# Side-chain swaps in a minibinder for a BLUF domain protein

The target, a BLUF domain-containing protein from Comamonadaceae: MPPLREVLYISLLATDQSTTVVGQIVTLARARNLRDGITGLLVFDGMRFCQHLEGPPAAVQALLARLEADPRHVALRVLYDGVLAQRRYQRFEMGLAEVDVHEDLVDVDALDGRAALEYFIALRSRFDISG

The starting design, a 78-residue minibinder: EIRRYVGSVIQVLIDLGFSDALEASVKDFDEKGLFEKYKDAPEDDFLLEFLEHMLNFFAENLSEKEFRRFLKELLKLN

The predicted pose of the binder on its target:
């Protein structure tokens, strides 16, 4: 099995965008990720997107390019980018963060590298994931 | 797999009573020449373009309340 790439990024919903845009973003992202073999978890806390992605390296690169070009969010920062031998997720999932988890995404944003990745993975069970 | 997901999205629209808006979005896709543009594209690429066009059409043509209901139901899909 060729190695996978995993990326963790954080960004902010652009201030002129309604939360209705989040539904459009997620719906289309699920379809694109199904096509491209990308699995992971996207969390939105009312303000911040935090997304952990895994898939074929070229697919992950193309997704990152689309995310960087998308004006519906700003301040995109890649917190972790690395090689992954085996998927952590069965599919692309979406979670809504509760108010107390909102502070956890602020804490993720303050971290970088493996520390950010490990913190996000440890939080996974606290997210209200719908799928 | 993407075909099944797009089919589920379409079914949500029908279940919510938005069949007329769905037909209008398909007509708009055709009038803009997008069926012709994607006639030789891989099916997955066509389906993604169709889905994106439909979502944009609904964002502009459904009321905010209707569109929120639609998106809320879509987030429940797996």
């Amino acid at each position: 099995m060729p190695p996978l790439r995993e990326v963790l990024y954080i960004s902010l919903l652009a201030t002129d965008q309604s939360t209705t845009v989040v539904g459009q973003i997620v719906t289309l992202a699920r379809a694109r990720n199904l096509r491209d073999g990308i699995t992971g978890l996207l969390v939105f806390d009312g303000m911040r997107f935090c997304q952990h992605l895994e898939g074929p390296p070229a697919a992950v690169q193309a997704l990152l390019a689309r995310l960087e070009a998308d004006p519906r969010h700003v301040a995109l920062r890649v917190l972790y980018d690395g090689v992954l031998a085996q998927r952590r997720y069965q599919r692309f999932e979406m979670g809504l963060a509760e108010v107390d988890v909102h502070e956890d995404l602020v804490d993720v944003d303050a971290l970088d590298g493996r520390a950010a990745l490990e913190y996000f993975i440890a939080l996974r069970s606290r997210f209200d994931i719908s799928g | 797999e993407i075909r099944r997901y797009v089919g589920s999205v379409i079914q949500v629209l029908i279940d919510l009573g938005f069949s007329d808006a769905l037909e209008a979005s398909v007509k708009d896709f055709d009038e803009k020449g997008l069926f012709e543009k994607y006639k030789d594209a891989p099916e997955d690429d066509f389906l993604l373009e169709f889905l994106e066009h439909m979502l944009n059409f609904f964002a502009e043509n459904l009321s905010e309340k209707e569109f929120r209901r639609f998106l809320k139901e879509l987030l429940k899909l797996n």

The site centres on a target helix running through T20 to R35. It offers nonpolar surface at V26, L28, A31 and L34, polar groups at Q24 and T27, and positive charges at R30, R32 and R35. The binder meets it mainly with helices 1, 4 and 5. All structures and outcomes here are model predictions, untested by experiment.

## Along the target helix

Does L71I help or hurt binding?

Neither, by prediction, so the starting design stays. On binder helix 5, L71 rests against target T20 and G23, while isoleucine keeps only G23. Elsewhere, binder L75 picks up target G23 and binder E1 slips away from target L34. These small shifts may offset one another.

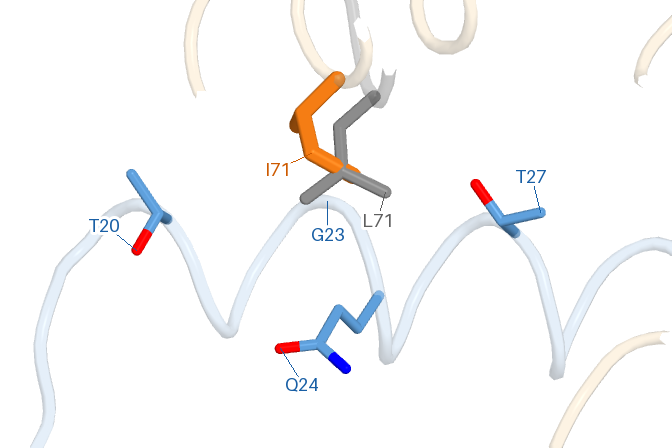
L71I beside target T20, G23, Q24 and T27, with the old side chain gray, the new one orange and target residues blue. Dashes in these pictures mark polar contacts in a single prediction; a bond that most other predictions lack is treated as absent in the text.

What is the effect of D45K?

Unfavourable: predicted binding suffers. D45, on binder helix 4, forms a salt bridge with target R35. The lysine variant cannot be placed reliably on the target, plausibly because an attraction has become a meeting of two positive charges.

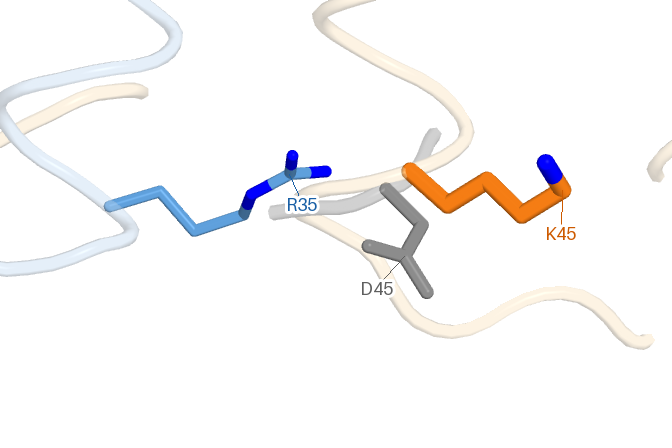
D45K beside target R35.

Does the Y5N variant gain or lose affinity?

It is predicted to lose affinity. Y5, on binder helix 1, lies across target T27, R30, A31 and L34. With asparagine, no dependable bound structure emerges. A short, polar amide probably cannot cover the surface that the aromatic ring spans.

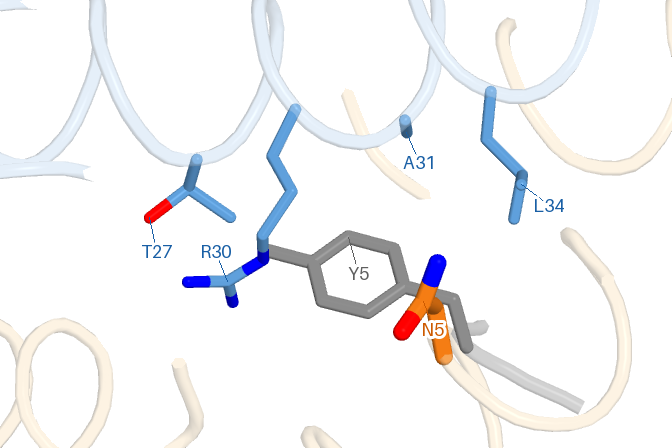
Y5N with target T27, R30, A31 and L34.

## Helix 4 opposite target R32 and R35

Is L48K a good or a bad idea for binding?

A bad one, as modelled binding drops. Binder L48 sits against target A31, R32 and R35, and with lysine the binding arrangement becomes uncertain. The likely difficulty is a charge in a spot suited to nonpolar packing, with positive arginines close by.

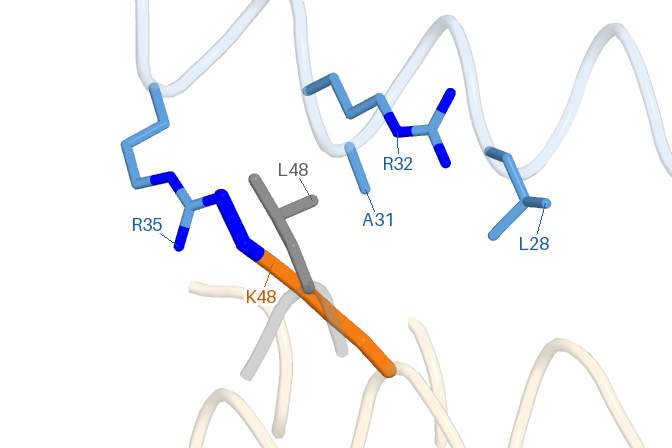
L48K with target L28, A31, R32 and R35.

With E52V, does the binder hold onto the target any differently?

Yes, it is expected to hold less well. Binder E52 both leans on target L28 and forms a salt bridge with target R32. Valine cannot pair with arginine, which may explain the loss, though the modelled complex is too uncertain to show its contacts.

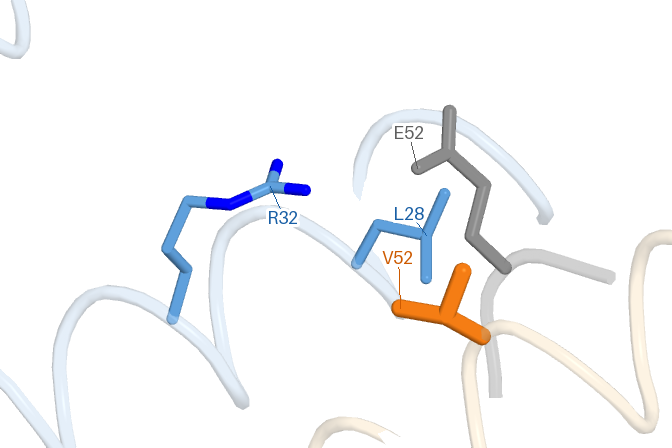
E52V beside target L28 and R32.

Is E52A helpful, harmful or neutral?

Harmful, according to the prediction. Alanine removes the carboxylate that pairs with target R32 and most of the side chain that meets L28, and no convincing placement results. Since a small residue also loses here, valine's branched shape is unlikely to be the whole problem.

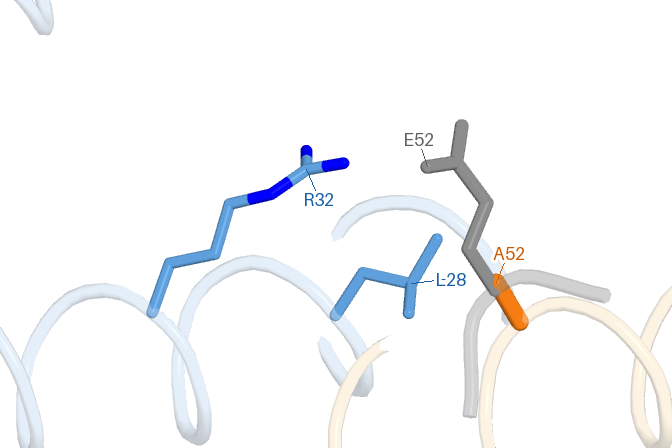
E52A beside target L28 and R32.

Does L48E help or hurt?

It hurts predicted binding. Glutamate might seem a natural partner for target R32 and R35, yet the leucine's contacts give way to an ill-defined complex. With both charges faring poorly, binder position 48 probably needs to pack against target A31 and the hydrocarbon stems of the arginines.

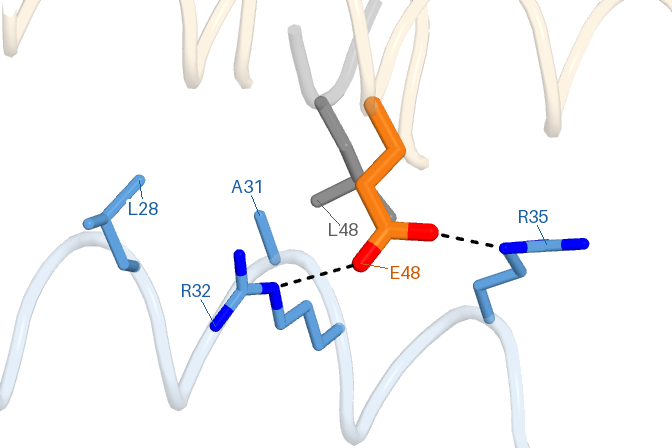
L48E with target L28, A31, R32 and R35.

## The binder's tail and target R30

How does L77F affect binding?

It is neutral: computed binding is essentially unaltered, and the swap is not kept. L77, in the binder's C-terminal loop, makes a backbone hydrogen bond to target R30, and phenylalanine does the same. A bond made through the main chain can plausibly survive such a change of side chain.

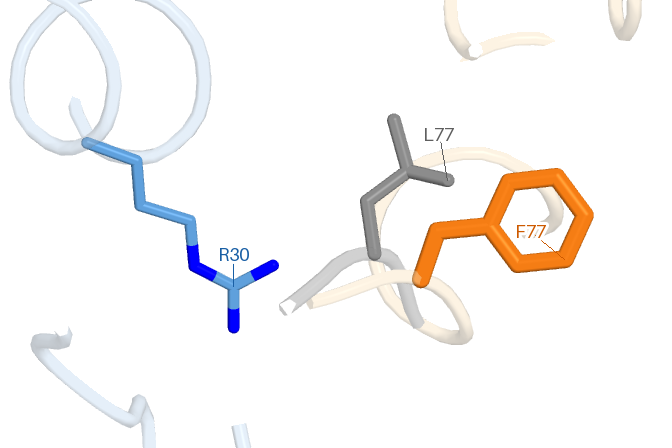
L77F beside target R30.

## The binding face of helix 4

Is affinity gained or lost with D45V?

Lost, in the prediction. Valine cannot reproduce the salt bridge from binder D45 to target R35, and the variant has no clear bound position. Because valine is uncharged, this suggests that losing the bridge is costly even without the repulsion lysine would bring.

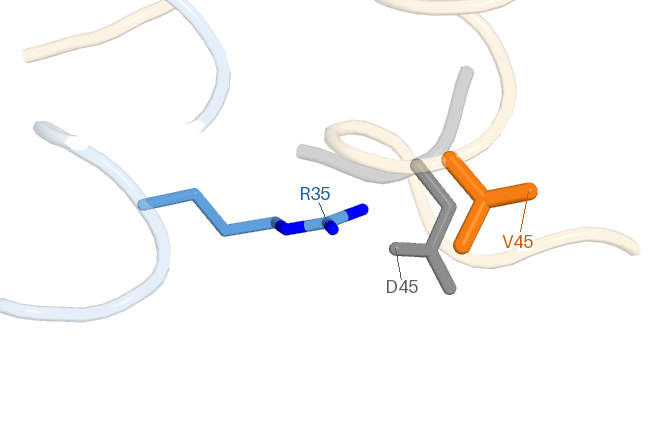
D45V beside target R35.

Is L55W a good move or a bad one?

A bad one, with lower expected affinity. Binder L55 nestles against target T27, near the middle of the site. Tryptophan's double ring may be too bulky there, although the variant's placement is too doubtful to point to a particular clash.

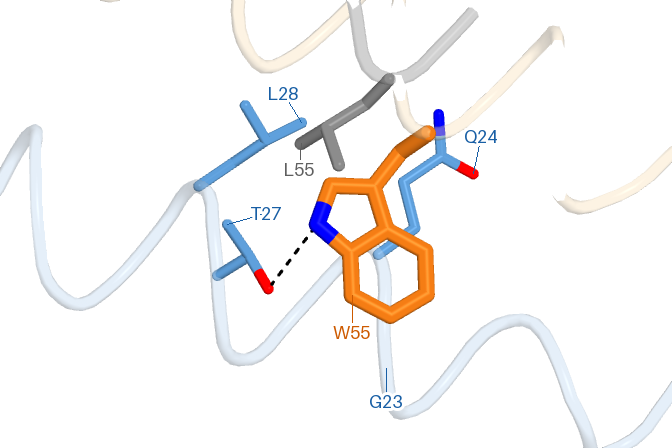
L55W with target G23, Q24, T27 and L28.

Does E52W change the binder's grip?

Yes, the predicted grip loosens. Tryptophan offers ample surface for target L28 but no negative charge for R32, and the model settles on no trustworthy complex. Small, branched and large replacements all lose at binder position 52, pointing to the missing salt bridge as a shared cause.

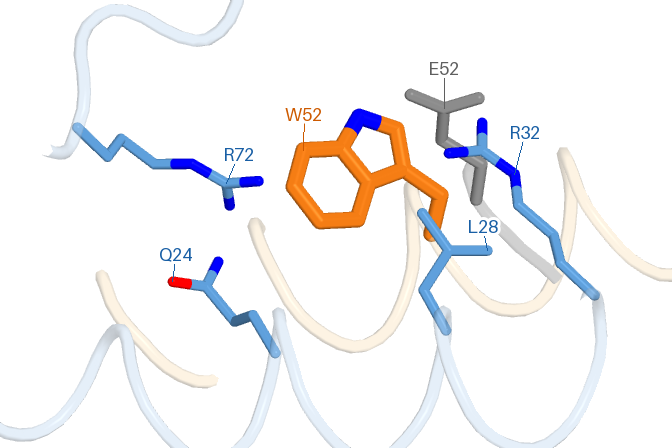
E52W with target Q24, L28, R32 and R72.

How does L48V rate: helpful, harmful or neutral?

Helpful for predicted binding, and this variant replaces the start as the best design so far. Valine touches the same target residues as leucine: A31, R32 and R35. Elsewhere, binder L75 gains target G23, while binder F67 and L71 lose target Q24 and T20 respectively. The contacts alone do not explain the gain, but a shorter side chain that stays nonpolar may fit more comfortably.

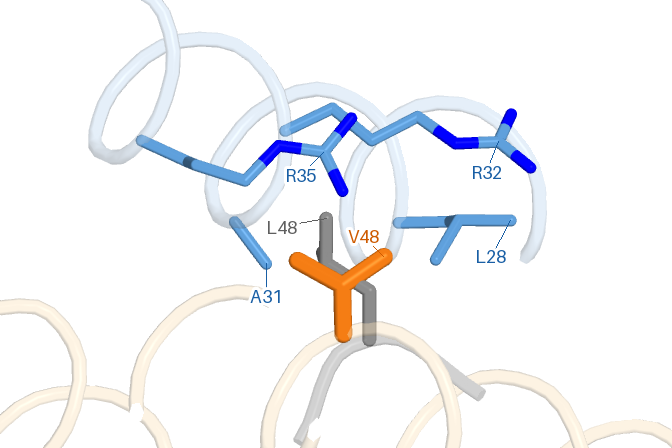
L48V with target L28, A31, R32 and R35.

## The middle of the site and its edges

Does adding L74A to the L48V design help or hurt?

It helps predicted binding greatly, and the best design so far now carries both swaps. On binder helix 5, L74 presses on target T27 and makes a backbone hydrogen bond to target R30, whereas alanine only grazes them.

Around it, binder V9 gains contact with target T27, binder L55 with target L28 and binder F67 with target Q24, while binder L51 loses target T27. One reading is that the leucine acts as a wedge, and trimming it lets the neighbouring helices settle onto the target.

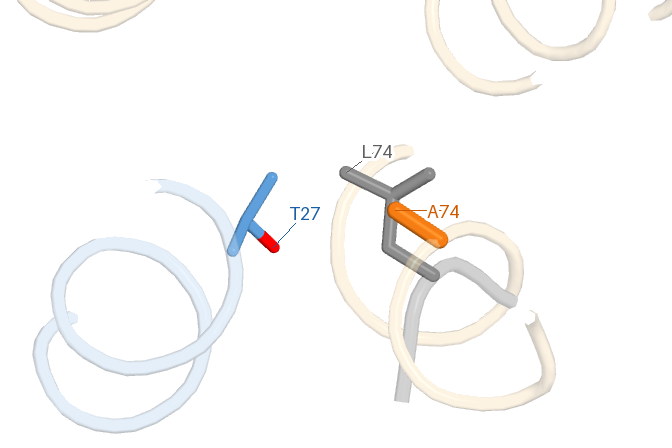
L74A beside target T27.

What effect does D45P have on the best design so far?

A strongly unfavourable one: modelled binding suffers badly, so binder D45 stays. Its salt bridge to target R35 disappears, and proline hardly reaches that residue. Proline may also disturb helix 4, but the lost negative charge is what it shares with lysine and valine here.

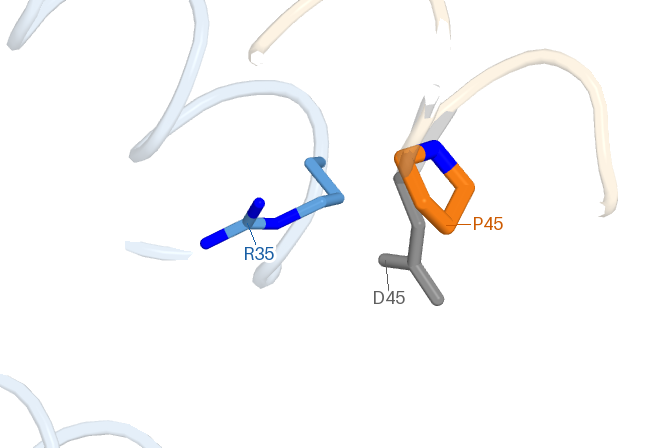
D45P beside target R35.

Does the F67M variant gain or lose affinity?

Neither: predicted affinity is about the same, and F67 is retained. At this position on binder helix 5, phenylalanine and methionine both lie against target Q24. The contact apparently does not require an aromatic ring.

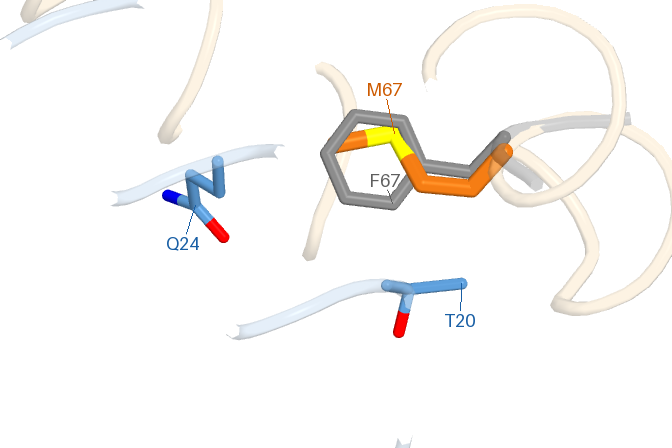
F67M with target T20 and Q24.

Is E1S a good or a bad idea?

A good one, as predicted affinity rises, and the swap is carried forward. Glutamate and serine at the binder's N-terminus both merely brush target L34, so local contacts do not explain the result. At the other end of the chain, binder N78 gains contact with target E93, which may contribute.

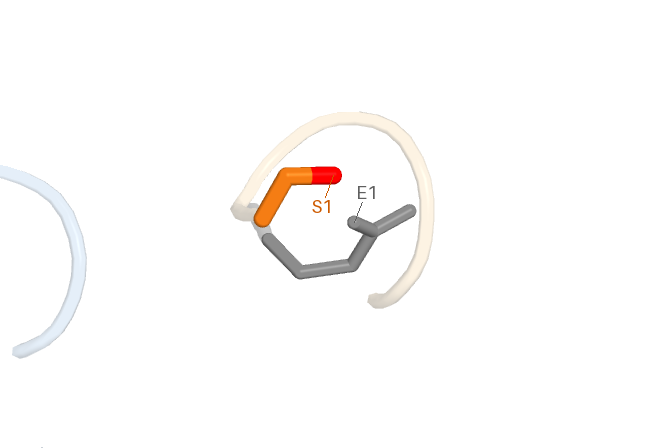
E1S, with no target residue near enough to be drawn.

## The whole interface

Which design comes out best?

The one combining E1S, L48V and L74A. It is predicted to bind far better than the start, with a confidently modelled interface.

Its sequence: SIRRYVGSVIQVLIDLGFSDALEASVKDFDEKGLFEKYKDAPEDDFLVEFLEHMLNFFAENLSEKEFRRFLKEALKLN

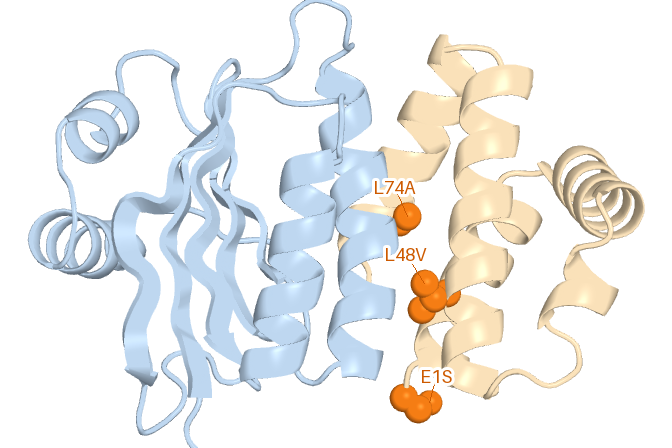
The final complex, with the target pale blue, the binder pale orange and the side chains changed by E1S, L48V and L74A as orange spheres.

What does this target want from a binder?

The predictions favour acidic side chains at binder positions 45 and 52, paired with target R35 and R32, and a broad ring such as binder Y5 across target R30, A31 and L34. They favour modest nonpolar residues where the helices meet: valine at binder position 48, leucine at 55 and especially alanine at 74.

In the final model, binder N56 also hydrogen-bonds to target Q24, and the backbone of binder L75 to target R30, though no variant tests either position. Binder positions 67, 71 and 77 each tolerate the one hydrophobic alternative tried, and serine is preferred to glutamate at position 1.

On the binder, the predictions argue against removing the acid at 45 or 52, putting either charge at 48, replacing the ring at 5 with a small polar group, or adding bulk at 55.